Side-chain changes in a minibinder for a Flavonifractor zinc-binding domain-containing protein

The starting design is an 81-residue minibinder with three helices. It lays its first helix across a largely helical face of the target, a zinc-binding domain-containing protein from an unclassified Flavonifractor.

Target: MSMVRIRCKCFQCGKTFEWKAERWDFGDAKEWERWAREKVVCCPDCEREAYEELRKKGINIFYSKPYAYKSTVLHGTKKQVEQAEMIRQNLLLDAGRFLFANQTRAYELRDFVIQSNVMRVLDDLRDVLVRAQNERSAAWWIKHNCSDGPHLLWRCYWEQRPKKLMIISA

Starting design: MREWKFSREDIIIIFFIMFAIYYADQRRRRGDDDDDFRNDFRKRLRKFLDFFAKNFGLDDDTVERISERTIELFFRLFRRR

Predicted structure:
């Protein structure tokens, strides 16, 4: 076990901070240090603020048991509602984590066009997630029981593209 | 008011780049040792592309082209040079 520390400059606020990790051995620590010196990173304070911004925009990425954050009441049979609540809880949590990772780390993309496109799609996916959080039909959630949060976001994004997104075949 | 002009291929590639960011972030947050991320990402990307081919009418040539482009872009994203 080796402790590795590097000094980084936060890409968001410019503050210098220490980024550290425990690694398996010296060789692993050297590889991590090499990789870490090339990363564009956020300081802990800016990371915390990014989590707070997502929460303020209605993205509930830190669900706890039992639904500590408010969720809309689902409509359907008792059996449908019970099934749908499990689906909704799992997918919304995973989707929120997906959006958070991209909101905080998309600046790592070195291609400006790709970065701009990612940031734009991220904005649209935030609207998709907020709409899904307000979905009250248990049947809808059962129908949209996707394998994970990114698949839910993509499916909903695709379904909503005629109104908010233009996709033109090249 | 905004107009977005993305080809089907472009939007799929953008979404996969966002998935790669998410997967890398999950590994970092769990504190896992650096496993061979490339092989795990390739496996997950293939599953995702198979989903698109099945559910969104992509032909095999399009799936292969997107896969190759996405893998190339993936290595650019995680290797600064």
């Amino acid at each position: 076990m080796s402790m590795v520390r590097i000094r980084c400059k936060c890409f968001q606020c410019g503050k210098t901070f220490e980024w550290k990790a425990e690694r398996w051995d010296f060789g692993d620590a050297k590889e991590w240090e090499r990789w870490a010196r090339e990363k564009v990173v956020c300081c802990p304070d800016c990371e915390r603020e990014a989590y707070e911004e997502l929460r303020k925009k209605g993205i509930n990425i830190f669900y706890s048991k039992p639904y500590a954050y408010k969720s809309t009441v689902l409509h359907g049979t008792k059996k449908q509602v019970e099934q749908a609540e499990m689906i909704r809880q799992n997918l919304l949590l995973d989707a929120g984590r997906f959006l958070f990772a991209n909101q905080t780390r998309a600046y790592e993309l070195r291609d400006f066009v790709i970065q701009s496109n990612v940031m734009r799609v991220l904005d649209d996916l935030r609207d998709v997630l907020v709409r899904a959080q307000n979905e009250r039909s248990a049947a809808w959630w059962i129908k949209h029981n996707c394998s994970d949060g990114p698949h839910l976001l993509w499916r909903c994004y695709w379904e909503q593209r005629p109104k908010k997104l233009m996709i033109i075949s090249a | 008011m905004r107009e977005w002009k993305f080809s089907r291929e472009d939007i799929i590639i953008i979404f996969f780049i966002m998935f790669a960011i998410y997967y890398a972030d999950q590994r970092r947050r769990r504190g896992d040792d650096d496993d061979d991320f490339r092989n795990d990402f390739r496996k997950r990307l293939r599953k995702f592309l198979d989903f698109f081919a099945k559910n969104f009418g992509l032909d095999d040539d399009t799936v292969e082209r997107i896969s190759e482009r996405t893998i190339e872009l993936f290595f650019r994203l995680f290797r600064r040079r």

On the binder's first helix, Ile11, Ile14, Phe15 and Met18 meet a nonpolar target surface that includes Phe98, Val118, Val121 and Trp154. Its second helix rests near target His151 and Trp154, and its third near target Leu109 and Ile114. All structures and binding outcomes here come from computation, not measurement. Each variant is compared with the working design, the best so far.

The complex formed with p.Trp4Asp/p.Met18Leu is predicted to be looser than with the working design. Binder Trp4 only grazes the target, as does its replacement. Leu18 keeps most of methionine's contacts but loses target Val121 and Leu125, and the pose shifts. The shorter, branched side chain may fill this pocket less completely.

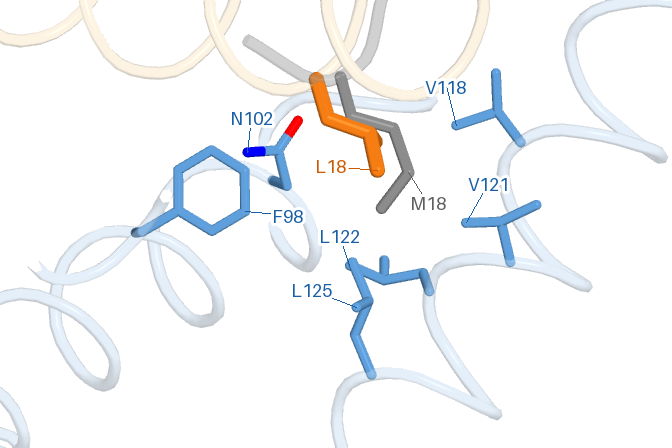
Binder p.Met18Leu beside target Phe98, Val121 and Leu125, with the old side chain gray, the new one orange and target residues blue. In every panel, a dashed line is a polar contact in that particular model; only those that persist from model to model count as bonds in the text.

The computed verdict on p.Ile14Asp/p.Phe52Leu is reduced binding. Leu52 still meets target Trp154, but Asp14 loses target Val118 and Val121, retaining only Asn117. A carboxylate is costly to bury against valines, making it the likelier cause.

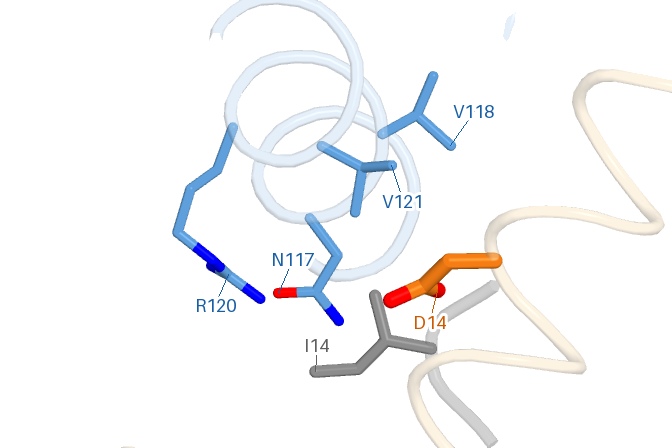
Binder p.Ile14Asp beside target Asn117, Val118 and Val121.

Applying p.Ile11Phe/p.Phe51Asn/p.Phe78Asp yields a binder predicted to match the working design. Phe11 keeps isoleucine's partners, target Val121, Trp154 and Tyr157, suggesting room for a larger nonpolar group. Asn51 loses target Trp154 and only brushes His151, while binder position 78 has no lasting contact either way.

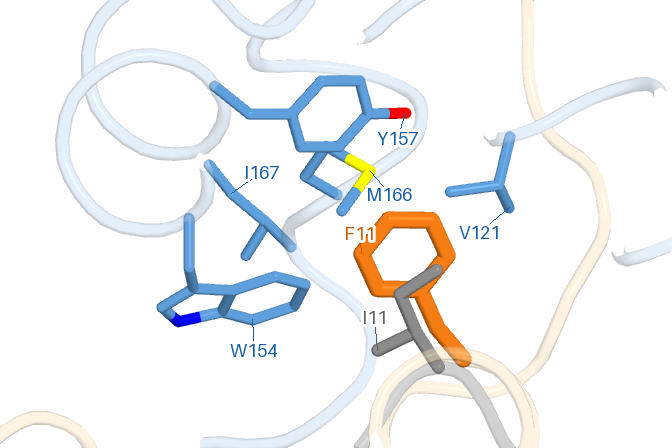
Binder p.Ile11Phe beside target Val121, Trp154 and Tyr157.

With p.Met18Tyr/p.Leu77His, the modelled complex is much looser. No reliable pose emerges, so the new contacts are unknown. A rigid ring may not fit where Met18 threads between target Phe98 and Leu122, though replacing Leu77, which rests on target Leu109, could contribute.

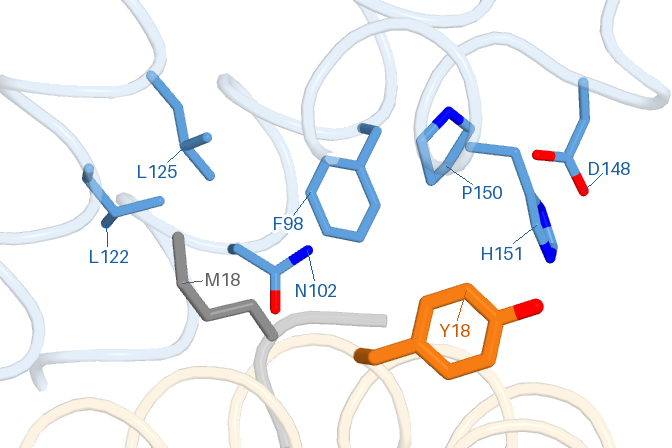
Binder p.Met18Tyr beside target Phe98, Asn102 and Leu122.

For p.Arg2Ser/p.Trp4Arg, the prediction is unchanged binding. Binder Arg2's salt bridge to target Asp124 disappears, and in a shifted pose Ser2 and Arg4 form backbone hydrogen bonds with target Ala170 and Ile168, respectively. These may offset the loss.

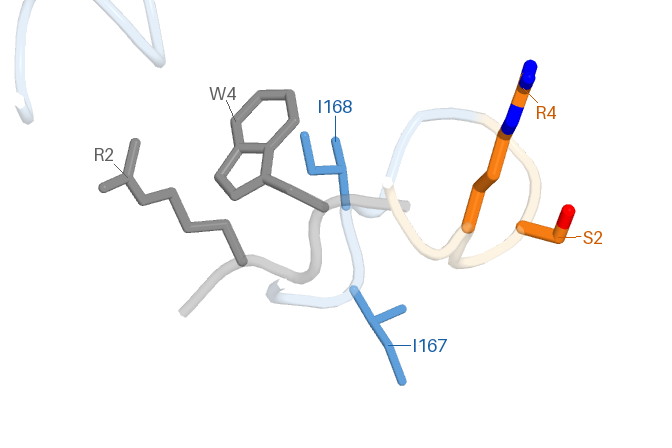
Binder p.Arg2Ser/p.Trp4Arg near target Ile167 and Ile168, with the old binder overlaid on the new pose.

The changes p.Glu3Gln/p.Tyr22His are expected to yield a looser binder. Gln3 gains contact with target Lys164. His22 stays against target Arg97 and Phe98 but loses Pro150 and the hydrogen bond to Asp94, probably because it lacks tyrosine's reach.

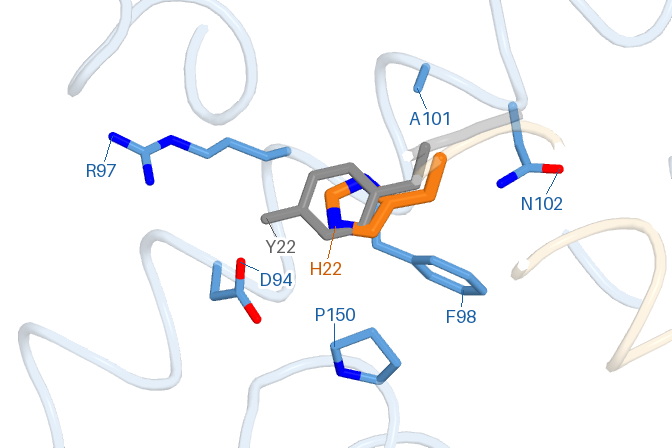
Binder p.Tyr22His beside target Asp94, Arg97 and Phe98, with the old binder overlaid on the new pose.

The complex bearing p.Trp4Glu/p.Ser7Phe is predicted to be about as tight as with the working design. Both binder positions begin with only glancing contacts. Glu4 now touches target Leu165, while Phe7 finds no stable partner, so its added nonpolar surface apparently goes unused.

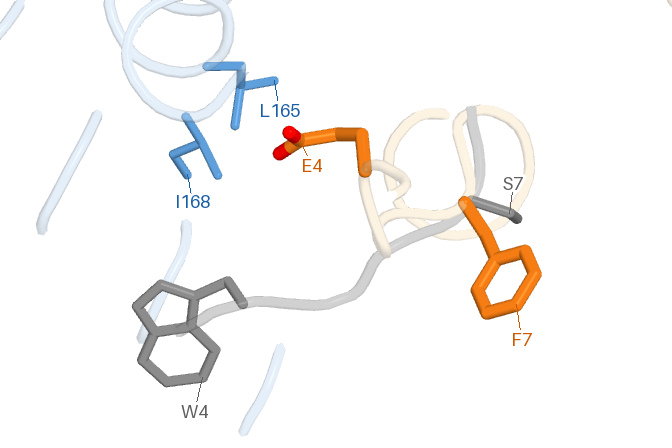
Binder p.Trp4Glu/p.Ser7Phe near target Leu165 and Ile168, with the old binder overlaid on the new pose.

The computed verdict on p.Phe15Arg/p.Phe51Asn is greatly reduced binding. The variant has no dependable pose. Since Asn51 was tolerated in an earlier combination, suspicion falls on Arg15, which would put a charge where phenylalanine nestles among target Phe98, Leu125, Pro150 and Trp154.

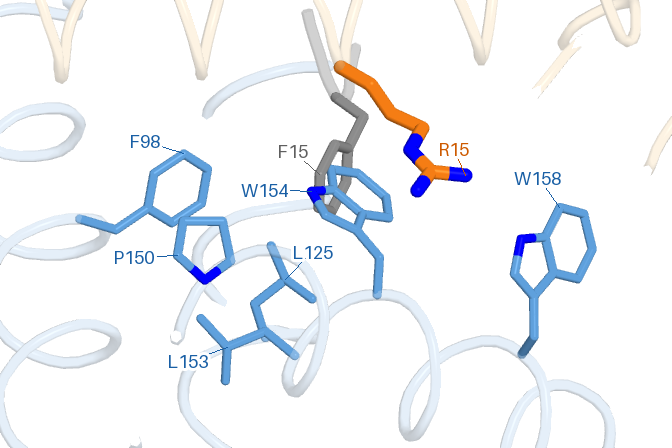
Binder p.Phe15Arg beside target Phe98, Leu125, Pro150 and Trp154.

Introducing p.Ile21Ala/p.Asp34Gln yields a far looser binder in the model. Its placement is uncertain. Binder Asp34 has no regular target partner, whereas Ile21 lies against target Asn102 and Leu109, so a gap left by alanine's small methyl group is the more plausible explanation.

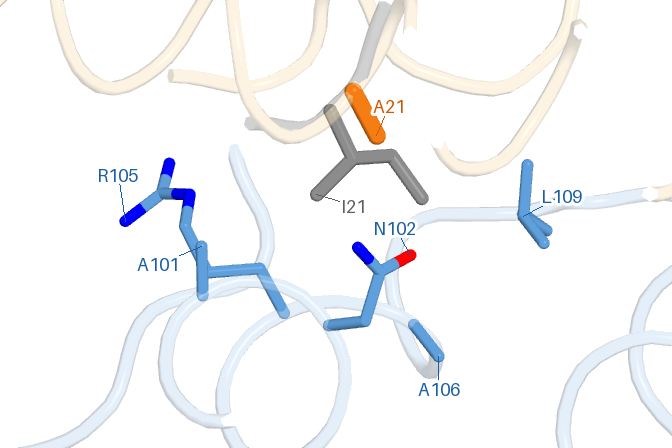
Binder p.Ile21Ala beside target Asn102 and Leu109, with the variant overlaid on the earlier pose.

The complex with p.Phe6Gln/p.Tyr22Thr is predicted to be looser. It cannot be positioned reliably. Binder Phe6 had covered target Asn117 and Val121, and threonine is probably too short to replace Tyr22's bond to target Asp94. Either lost ring could matter.

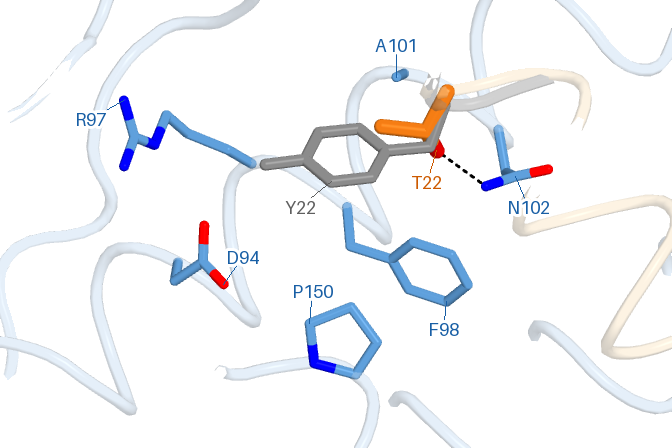
Binder p.Tyr22Thr beside target Asp94, Arg97 and Phe98.

The modelled verdict on p.Arg2Asp/p.Ile11Val is unchanged binding. The salt bridge to target Asp124 again goes, suggesting it is dispensable. As the pose shifts, Val11 keeps target Trp154 and exchanges Val121 and Tyr157 for Trp158, so a smaller nonpolar group also seems to serve.

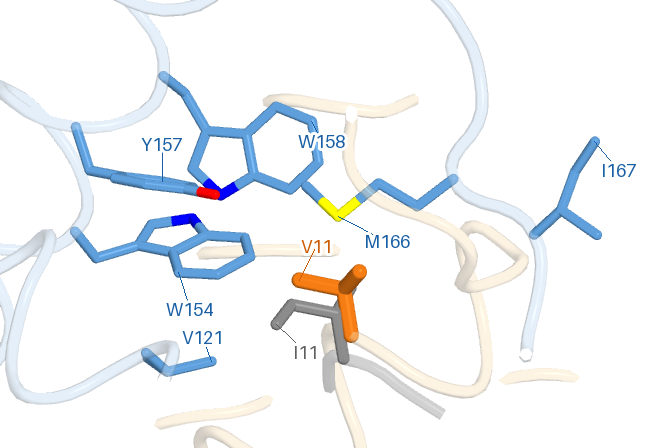
Binder p.Ile11Val beside target Val121, Trp154, Tyr157 and Trp158.

Together, p.Phe6Trp/p.Met18Ile/p.Arg76Trp are predicted to yield a much looser binder. No trustworthy pose is available. Isoleucine branches near the backbone and may fit poorly where Met18 extends toward target Leu122 and Leu125. Bulky tryptophans replacing Phe6, beside target Val121, and Arg76, near target Arg110, could also interfere.

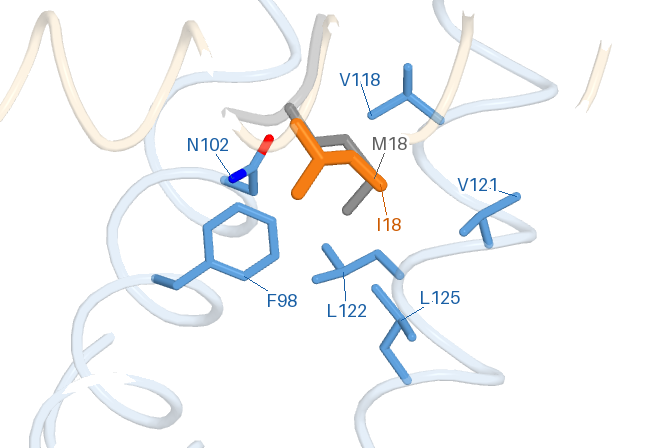
Binder p.Met18Ile beside target Phe98, Leu122 and Leu125, with the variant overlaid on the earlier pose.

The complex bearing p.Phe56Tyr/p.Arg76Gln is likely no different from that of the working design, by prediction. Tyr56 keeps target Trp158 but loses Trp154, and Gln76, like arginine, only skims target Arg110. Binder Phe56's contact with Trp154 thus appears to contribute little.

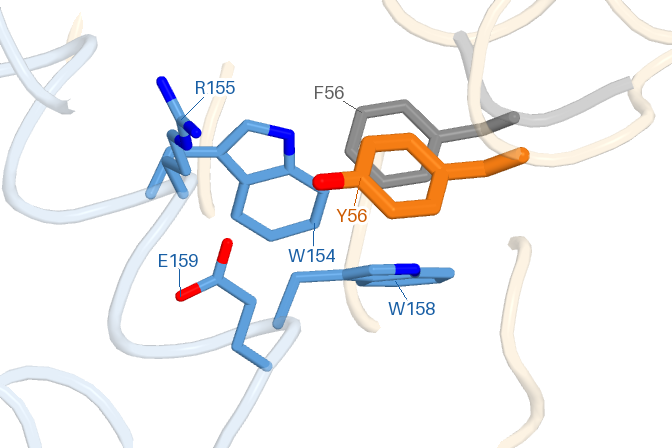
Binder p.Phe56Tyr beside target Trp154 and Trp158.

For p.Arg29Lys/p.Leu77Tyr, the computed verdict is unchanged binding. Lys29 gives up arginine's salt bridge to target Glu47 and hydrogen bond to target Tyr51. Tyr77 trades target Leu109 for Asp111 and Ile114, and binder Phe78 reaches target Glu108. Gains and losses may cancel.

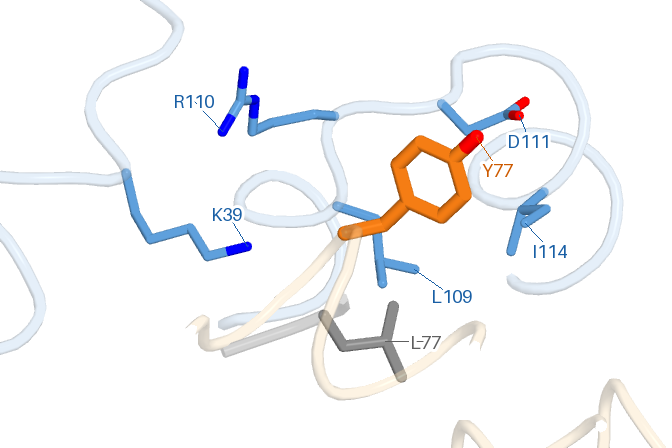
Binder p.Leu77Tyr beside target Leu109, Asp111 and Ile114.

Applying p.Phe48Tyr/p.Phe51Arg yields a binder predicted to be tighter. Both phenylalanines had leaned on target His151, and Phe51 on Trp154 too. Now Tyr48 hydrogen-bonds to target Asp148 and the His151 backbone, while Arg51 hydrogen-bonds to target Ser147. Donors seem to suit this polar loop, though neither change is tested alone. The pose also shifts, bringing binder Leu77 into a backbone hydrogen bond with target Arg110. This variant becomes the working design.

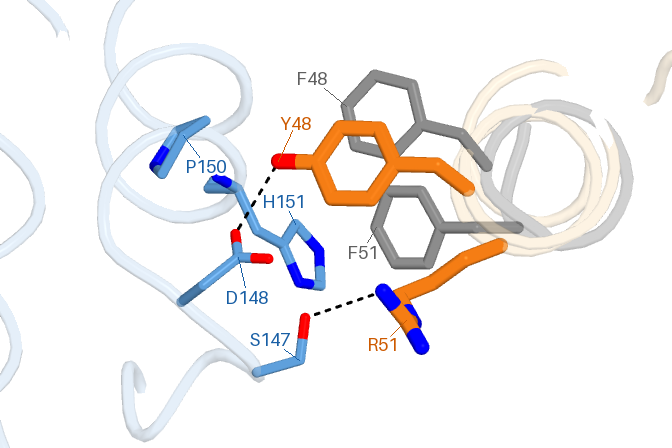
Binder p.Phe48Tyr/p.Phe51Arg beside target Ser147, Asp148 and His151, with the old binder overlaid on the new pose.

With p.Met18Glu/p.Arg79Leu, the modelled complex is far looser than with the new working design. No convincing pose forms. Glu18 would bury a charge in methionine's largely nonpolar pocket, while Leu79 cannot keep the salt bridges that arginine now makes with target Asp28 and Glu31. Both may hurt.

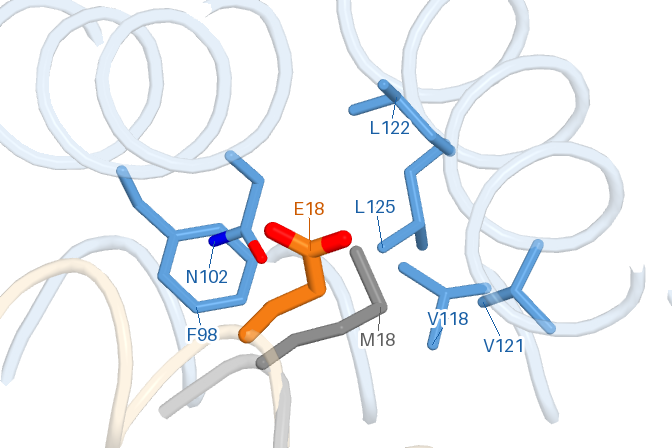
Binder p.Met18Glu beside target Phe98, Val118 and Leu122, with the variant overlaid on the earlier pose.

The predicted verdict on p.Ser7Val/p.Phe56Asp is improved binding. Neither serine nor valine at binder position 7 holds a target contact, and Asp56 largely abandons phenylalanine's packing on target Trp154 and Trp158. Binder Ile14 gains target Ile114, but other contacts vanish, including Tyr48's bond to the target His151 backbone. The contacts do not explain the gain. Both changes enter the working design.

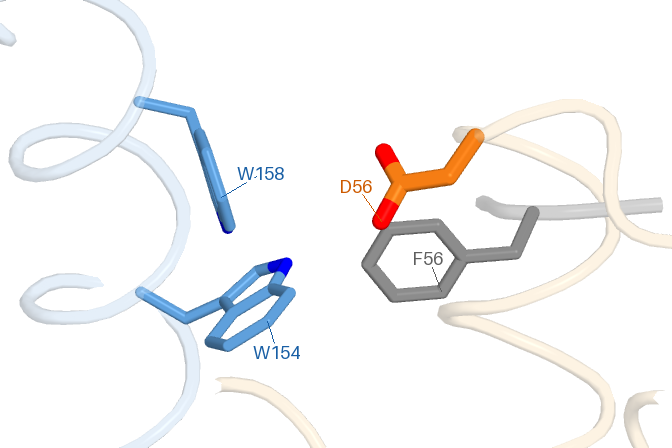
Binder p.Phe56Asp beside target Trp154 and Trp158.

Adding p.Asp10Met/p.Ile11Leu/p.Ile12Tyr is expected to yield a tighter binder. Met10 meets target Ile168 where aspartate met Ile167. Leu11 keeps target Trp158 and exchanges Tyr157 and Leu165 for Trp154, which Tyr12 touches as isoleucine did. Removing a charge beside isoleucines and packing more fully around Trp154 may both help, but their shares cannot be separated. All three changes are kept.

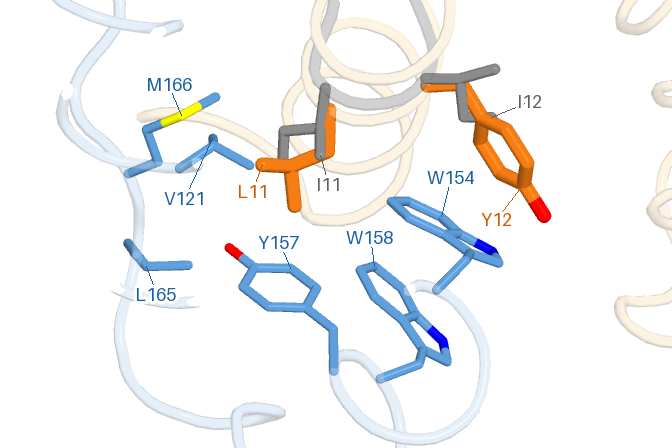
Binder p.Ile11Leu/p.Ile12Tyr beside target Trp154, Tyr157 and Trp158.

The best design overall therefore carries p.Ser7Val/p.Asp10Met/p.Ile11Leu/p.Ile12Tyr/p.Phe48Tyr/p.Phe51Arg/p.Phe56Asp. It has a confidently modelled interface and is predicted to bind far better than the starting design.

Final design: MREWKFVREMLYIIFFIMFAIYYADQRRRRGDDDDDFRNDFRKRLRKYLDRFAKNDGLDDDTVERISERTIELFFRLFRRR

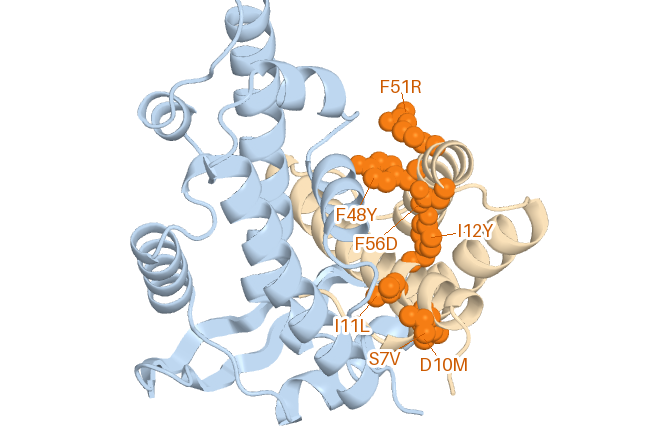
The final complex, with the target pale blue, the binder pale orange and side chains that differ from the start shown as orange spheres.

For this target, the predictions favor a nonpolar face on the binder's first helix: Ile14 against target Val118 and Val121, aromatic Phe15 between target Phe98 and Trp154, flexible Met18 reaching target Leu122 and Leu125, and Ile21 against target Leu109. Binder Tyr22 adds a long ring whose hydroxyl can reach target Asp94. Binder position 11 accepts nonpolar groups of several sizes, and the best design flanks it with Met10 and Tyr12. On the second helix, the predictions favor hydrogen-bond donors at binder positions 48 and 51, facing target Asp148 and Ser147, while position 56 needs no ring. They disfavor charges at binder positions 14, 15 and 18, branched or aromatic replacements for Met18, and shorter side chains at 21 and 22, although each of these inferences rests on variants with more than one change.